Nanobody variants against a DUF433 protein

The target is a DUF433 domain-containing protein from Acidobacteriota, and the sequence used here may be just one domain of it. The site is a mostly helical surface that mixes glutamates with hydrophobic side chains and is bordered by loops.

Target sequence: MASLDWTQCPAVESVPGKRSGAWVFRDTRTPVSVVFENLEAGATISEVMEWFHLSHEQVTAVLEFAARSLDAPPGMQAPALAVDAHTLR

Starting nanobody (VHH): QVQLVESGGGVVQPGRSLRLSCAASGFLLEYYVTGWYRQAPGKQRELVAYISPGSGSTRYADSVKGRFTISRDNSKNTMYLQMNSLKPEDTAVYYCARINPRYDGRNYWGQGTQVTVSS

Backbone model:
């Protein structure tokens, strides 16, 4: 399964022993996924910042990274998830 | 899988106390808005109390304010509702929930636990 390369996002880190190595905001224990899930559930960016003690810059950094990563061509992705545009349309 | 399991319901006399528990699995309570609803016979399900992620700010329905206390134990991933000074009008099925603050139709629900306050 293809996934975003979070090593390219300076606002996040994966540390063994911290949330089982899940991607968290740098210098926090807050998983990046939790922010996305709360935004999907209708929380505002301001609420997420208050609840998890995150800066606007931290929240927008992961959103910007995801947006840019989705615009990049899917270069050498594994065939198991290869996209056949004609079949999917 | 997101699961919520309530316990602690029962039959009590007016003026007495009960404590409900909600054990969560598949997610950490501290990362989501969670809380308690209740549904009396013939009535719509209503929000009783909720607790926010992180610092755990709480909010209560006016009908229970000062009598009920919501709390969360993150080490046990368990949420509680301490219900003091119970009244007959508190009789309902109580549900714990992971709350979608925008669309309550997308809440995750427990199975419910019956609380009956009668003499």
């Amino acid at each position: 399964m293809a996934s975003l390369d979070w090593t390219q996002c300076p606002a996040v880190e994966s540390v063994p022993g911290k949330r089982s190595g899940a991607w968290v905001f740098r210098d926090t224990r807050t998983p990046v996924s939790v922010v996305f899930e709360n935004l999907e559930a209708g929380a505002t960016i301001s609420e997420v910042m208050e609840w998890f003690h995150l800066s606007h810059e931290q929240v927008t950094a992961v959103l910007e990274f995801a947006a840019r990563s989705l615009d990049a061509p899917p270069g050498m992705q594994a065939p198991a998830l290869a996209v056949d545009a004609h079949t999917l349309r | 899988q997101v699961q919520l399991v309530e316990s602690g319901g029962g039959v009590v006399q007016p003026g007495r106390s009960l404590r409900l528990s909600c054990a969560a699995s598949g997610f950490l309570l501290e990362y989501y808005v969670t809380g308690w609803y209740r549904q009396a016979p013939g009535k719509q399900r209503e929000l009783v109390a909720y607790i926010s992620p992180g610092s755990g700010s709480t909010r209560y329905a006016d009908s229970v304010k000062g009598r009920f206390t919501i709390s969360r134990d993150n080490s046990k991933n368990t949420m509680y509702l301490q219900m003091n000074s119970l009244k007959p009008e508190d009789t309902a099925v109580y549900y714990c929930a992971r709350i979608n603050p925008r669309y309550d139709g997308r809440n995750y629900w427990g199975q419910g636990t019956q609380v009956t306050v009668s003499s």

Numbering runs sequentially along each chain, with no antibody scheme. The target's helices contribute V34, E37, N38, E40, A41, E47, E50, W51 and F52, and its loops add R19, G42 and A43. The nanobody faces them with its three binding loops, CDR1, CDR2 and CDR3.

All structures and outcomes here are computed predictions, not laboratory measurements. Each mutant is made from the working design, the best variant so far, and compared with it. Mutated positions always belong to the binder.

1. The first mutation is Y to D at position 31, in CDR1. The tyrosine lies against the target's R19, P31, V34 and F52, and hydrogen bonds to R19 and the backbone of R29. The mutant is a better predicted binder and becomes the working design. Aspartate forms a salt bridge with R19 while keeping the V34 contact and a backbone hydrogen bond to target N38, and binder L28 also settles against R19. Pairing the arginine's charge seems to be worth more than the ring's broader packing.

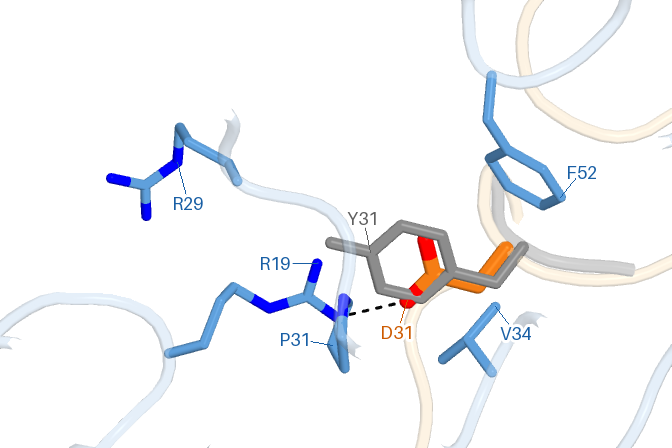
Y to D at position 31, with the old side chain in gray, the new one in orange and target residues R19, R29, P31, V34 and F52 in blue. In every panel, a dashed line is a polar contact in that particular model; a bond that most other predictions lack is treated as absent in the text.

2. Next is P to A at position 53, in CDR2, where the proline rests on the target's W51 and F52. The mutant comes out far behind in the prediction, so proline stays. The nanobody can no longer be placed reliably on the target. Proline both stiffens a loop and fits well against aromatic rings, and losing either property could be responsible.

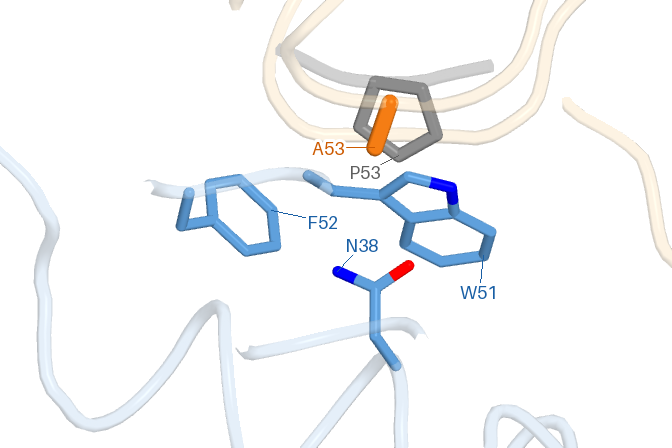
P to A at position 53, laid onto the earlier design's pose beside target N38, W51 and F52.

3. S to N at position 55 alters a CDR2 residue whose backbone hydrogen bonds to the backbone of target W51. The modelled interface improves, and the mutation is carried forward. Asparagine keeps that bond and also leans on W51, although binder L28 loses its hold on target R19. The extra contact with the tryptophan is the likely benefit.

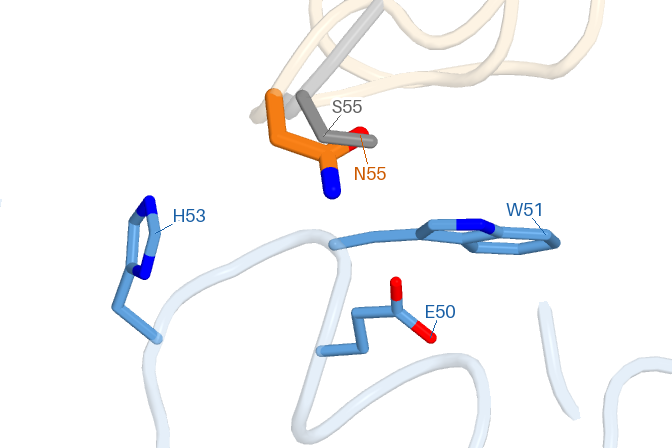
S to N at position 55, with target E50, W51 and H53.

4. D to S at position 31 replaces the aspartate that pairs with target R19. This is a much poorer predicted binder. Serine retains the contacts with target V34 and N38 but has none with R19, which pairs with binder E30 instead. CDR3 also picks up hydrogen bonds to the target backbone. Apparently these adjustments cannot make up for a small, uncharged residue at 31.

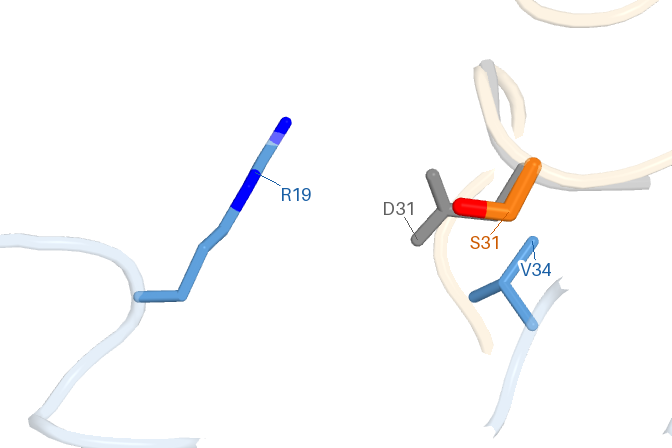
D to S at position 31, with target R19 and V34.

5. This mutant combines F to T at position 27 with D to Y at position 31. The phenylalanine has no stable contact with the target, while the aspartate holds the salt bridge to R19. The pair is inferior by the score. Threonine finds no partner, and tyrosine hydrogen bonds to target R19 and the R29 backbone while touching P31 and V34. The result agrees with the preference for aspartate in mutant 1, though position 27 may contribute too.

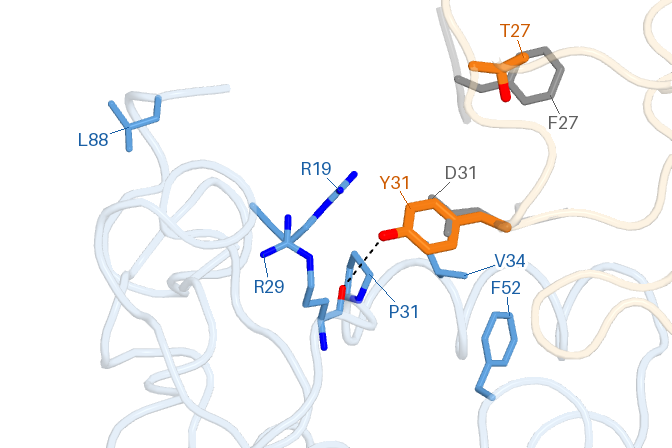
D to Y at position 31 and F to T at position 27, with target R19, R29, P31, V34, F52 and L88.

6. L to I at position 28, in CDR1, comes with N to F at position 100, in CDR3. In the working design, the leucine touches target R89 and the asparagine touches A41. The prediction is essentially unchanged, and neither mutation is kept. Isoleucine only grazes target R19, and phenylalanine stays on A41. Elsewhere CDR3 gains contacts, including a salt bridge from binder R102 to target E47, but they bring no net advantage.

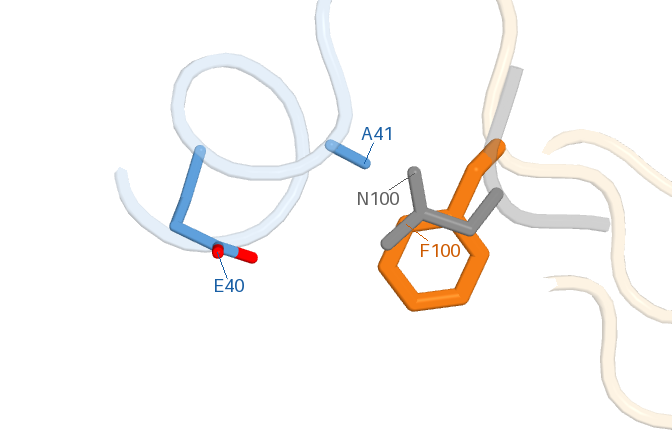
N to F at position 100, with target E40 and A41.

7. R to H at position 102 changes a CDR3 residue that hydrogen bonds to the target backbone at E40 and A41 and lies against G42. The modelled interface deteriorates. Histidine trades those contacts for a hydrogen bond to target E47. The shorter, stiffer side chain probably fits less well where the target's helix turns into a loop.

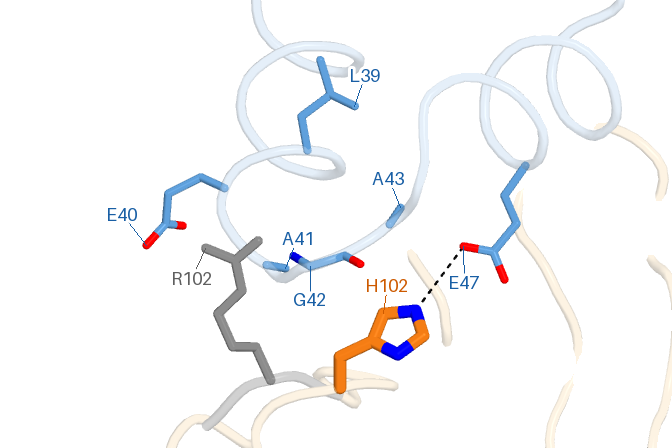
R to H at position 102, with target L39 through A43 and E47.

8. Here L to A at position 28 is paired with N to S at position 100, replacing the residues that touch target R89 and A41, respectively. The mutant comes out about level, and the working design stands. Alanine just brushes target R19, while serine hydrogen bonds to the A41 backbone. Binder P101, R102 and Y103 gain contacts with target A43, E47 and A41, in that order. Gains in CDR3 may be balancing a loss in CDR1.

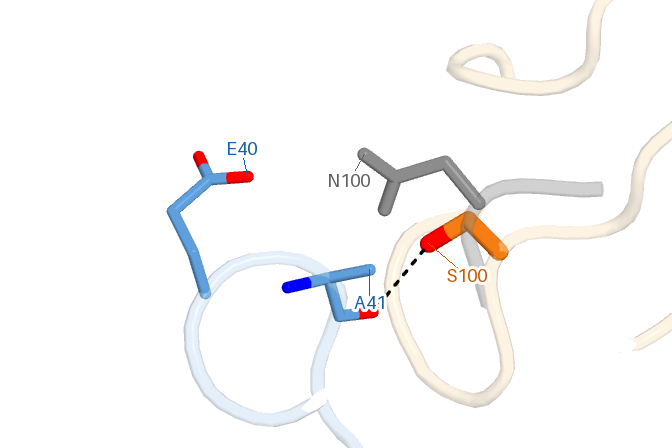
N to S at position 100, with target E40 and A41.

9. D to F at position 31 puts an aromatic ring in place of the charged partner of target R19. The mutant falls behind in the prediction. Phenylalanine sits against target P31 and V34, and binder E30 takes over the salt bridge. Across the variants at 31, a negative charge seems to suit best, with rings recovering part of the difference through packing that serine cannot supply.

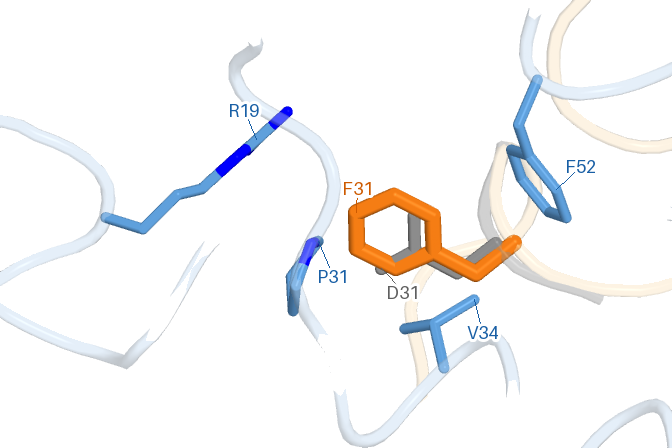
D to F at position 31, with target R19, P31, V34 and F52.

10. R to N at position 106 replaces a CDR3 arginine that forms a salt bridge with target E40. Predicted binding stays about the same, and arginine is retained. Asparagine makes no lasting contact with the target, so the bridge appears to add little. That is common for exposed charge pairs, which compete with water.

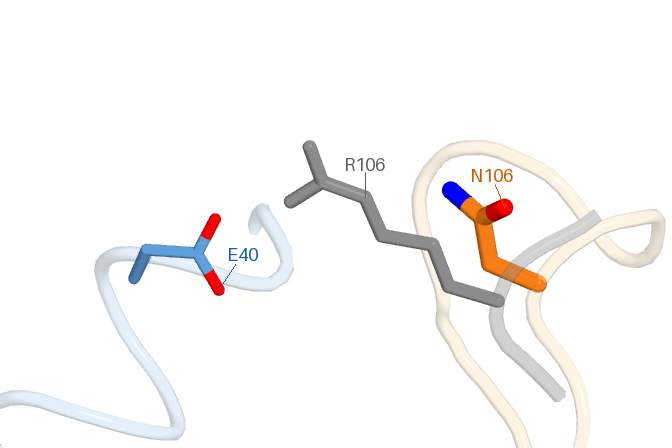
R to N at position 106, with target E40.

11. G to W at position 54, in CDR2, accompanies P to Y at position 101, in CDR3. The glycine scarcely reaches target W51 and F52, and the proline rests on A41. The mutant is neither superior nor inferior by the score and is set aside. Tryptophan spreads over target R29, W51, F52 and H53, while tyrosine touches G42 and makes a backbone hydrogen bond with A41. However, binder N55 loses its contacts with W51, which may cancel the gains.

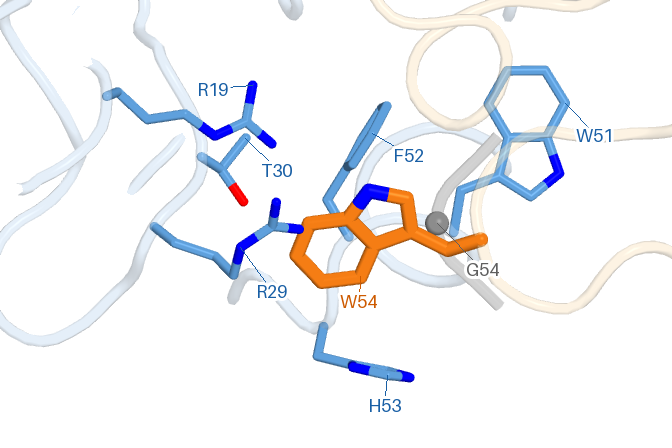
G to W at position 54, with target R19, R29, T30, W51, F52 and H53.

12. L to A at position 28 now appears alone, shortening the leucine that touches target R89. The result is a poorer predicted binder. Alanine makes only glancing contact with target R19, so lost packing is a plausible cause. Since mutant 8 carries the same mutation and holds level, its serine at 100 seems to compensate.

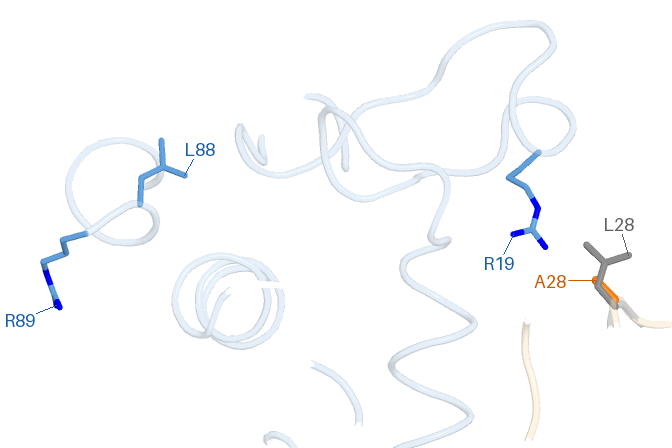
L to A at position 28, with target R19, L88 and R89.

13. D to F at position 31 is combined with N to I at position 55. The aspartate pairs with target R19, and the asparagine meets W51 through packing and a backbone hydrogen bond. The modelled interface deteriorates sharply. Phenylalanine touches target R19, P31 and V34, while isoleucine keeps the backbone bond and contacts E50, W51 and H53. The drop is larger than in mutant 9, which suggests that isoleucine adds a cost, although its contacts do not show why.

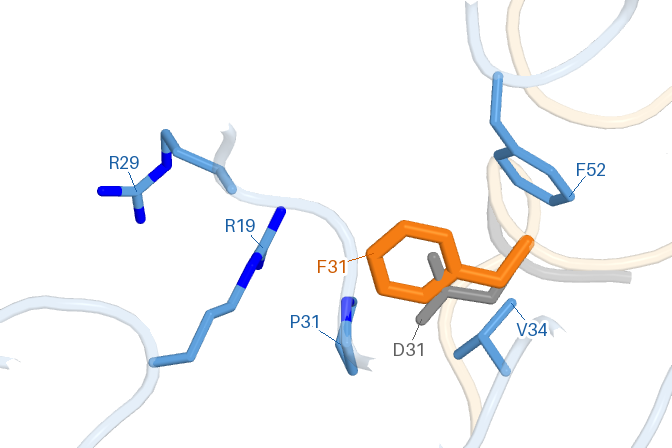
D to F at position 31, with target R19, R29, P31, V34 and F52.

14. Two CDR3 neighbors change together, P to R at position 101 and R to K at position 102. The proline sits on target A41, and the arginine touches G42 and bonds to the backbone of E40 and A41. This mutant comes out ahead in the prediction and becomes the working design. The new R101 forms a salt bridge with target E47 and hydrogen bonds to the backbone of A41 and G42. Binder K102 stays against G42, and binder N100 gains a hydrogen bond to target E40. A positive charge at 101 plausibly suits this acidic patch, but neither mutation is tested alone.

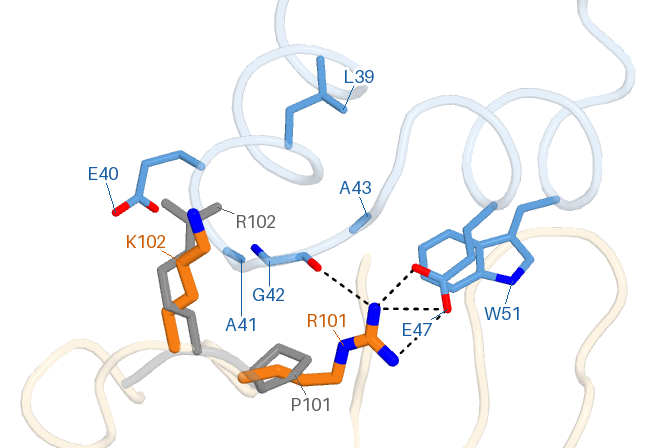
P to R at position 101 and R to K at position 102, with target L39 through A43, E47 and W51.

15. G to Y at position 54 adds a ring where glycine only skims target W51. The prediction hardly moves, and glycine remains. Tyrosine lies against target W51 and H53, but binder N55 no longer packs against W51. As in mutant 11, a large residue at 54 seems to gain contact at its neighbor's expense.

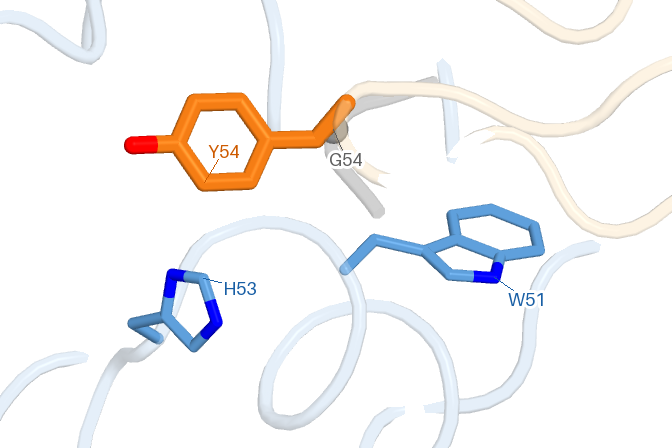
G to Y at position 54, with target W51 and H53.

16. R to N at position 98 changes a residue at the base of CDR3 that has only marginal contact with target E37. The mutant is far inferior by the score. Asparagine has no stable target partner, and the nanobody shifts on the site. Binder R101 loses its bonds to target A41 and E47, binder N100 switches from target E40 to N38, and binder N55 gains a bond to the target backbone at E50. The arginine may support the shape of CDR3, a role its direct contacts would not reveal.

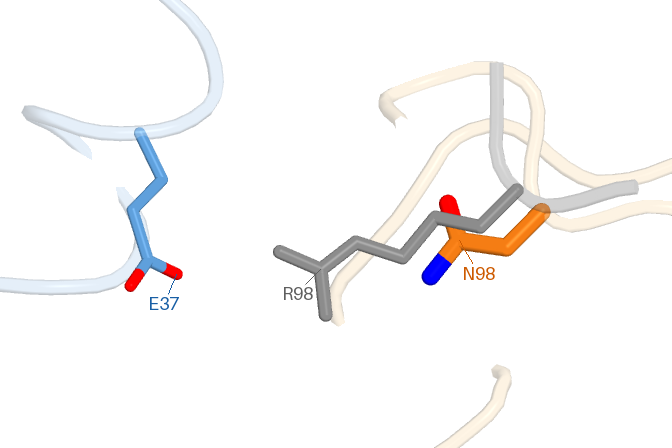
R to N at position 98, with target E37.

17. L to G at position 28 comes with K to S at position 102. At this stage the leucine only grazes target R19, and the lysine rests on G42. The mutant trails the working design in the prediction. Glycine makes no steady contact, while serine touches target A41 and hydrogen bonds to the backbone at A41 and G42. These contacts do not explain the loss. Glycine may loosen CDR1, but the two effects cannot be separated.

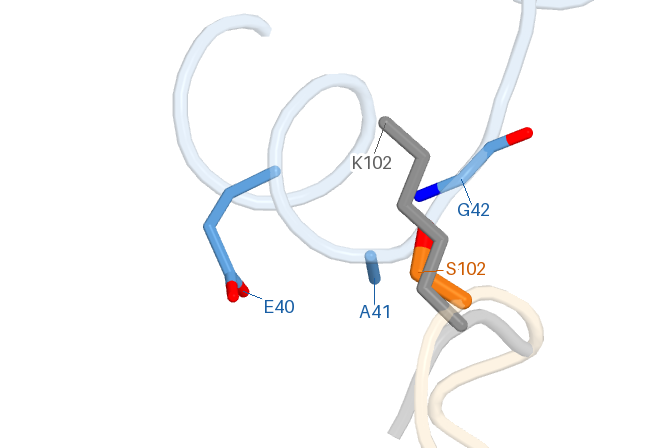
K to S at position 102, with target E40, A41 and G42.

18. Y to V at position 32, in CDR1, is paired with R to N at position 101. The tyrosine lies against target E37 and hydrogen bonds to it, while the arginine engages A41, G42 and E47. The mutant is a far poorer predicted binder, with no dependable placement on the target. Both mutations remove a partner of a target glutamate, and either or both could account for the result.

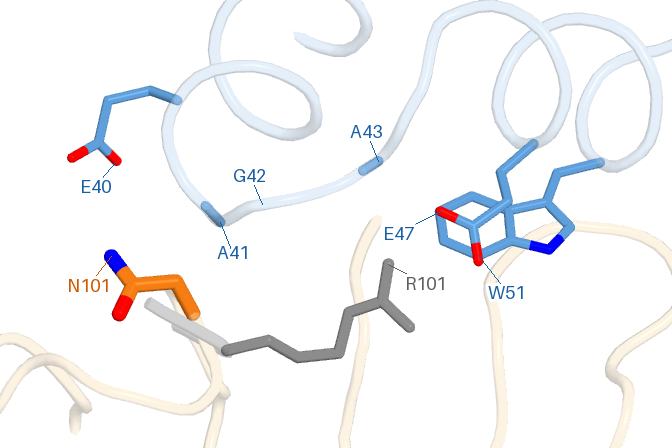
R to N at position 101, laid onto the earlier design's pose beside target E40 through A43, E47 and W51.

The best design in the series is mutant 14, which carries Y to D at position 31, S to N at position 55, P to R at position 101 and R to K at position 102. It is a far better predicted binder than the start, and its interface is modelled with confidence.

Final sequence: QVQLVESGGGVVQPGRSLRLSCAASGFLLEDYVTGWYRQAPGKQRELVAYISPGNGSTRYADSVKGRFTISRDNSKNTMYLQMNSLKPEDTAVYYCARINRKYDGRNYWGQGTQVTVSS

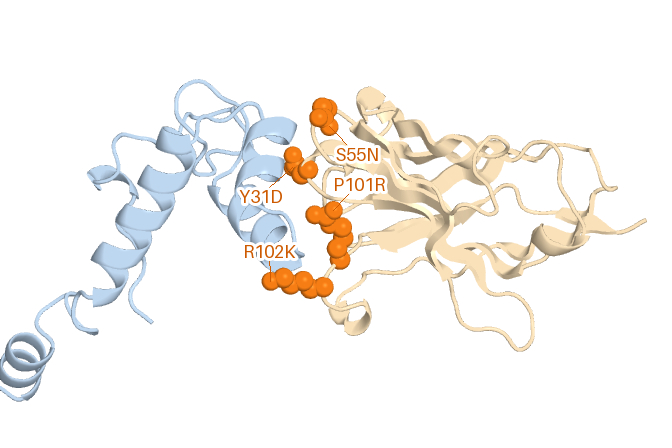
The whole final complex, with the target in pale blue, the binder in pale orange and the side chains that differ from the start as orange spheres.

Against this target, the predictions favor complementary charges in CDR1 and CDR3, with compact packing on the target's aromatic residues. At binder position 31 they prefer aspartate, facing target R19, to either ring tried and especially to serine. Target W51 is covered by binder V33, S52, P53 and N55, with the proline also reaching F52. Proline is strongly preferred to alanine at 53, and asparagine is the best residue tried at 55. The target's glutamates meet polar or positive partners: binder Y32 at E37, N100 at E40 and R101 at E47. Evidence for those three comes only from combined mutations, and R101 is favored together with K102.

The predictions argue against trimming binder L28, placing histidine at 102 or swapping R98 for asparagine, even though that arginine hardly touches the target. Mutants with large rings at 54 or 100 bring no net gain, and the salt bridge from binder R106 appears dispensable. Added contact is not favored for its own sake, particularly when it displaces a neighbor from target W51.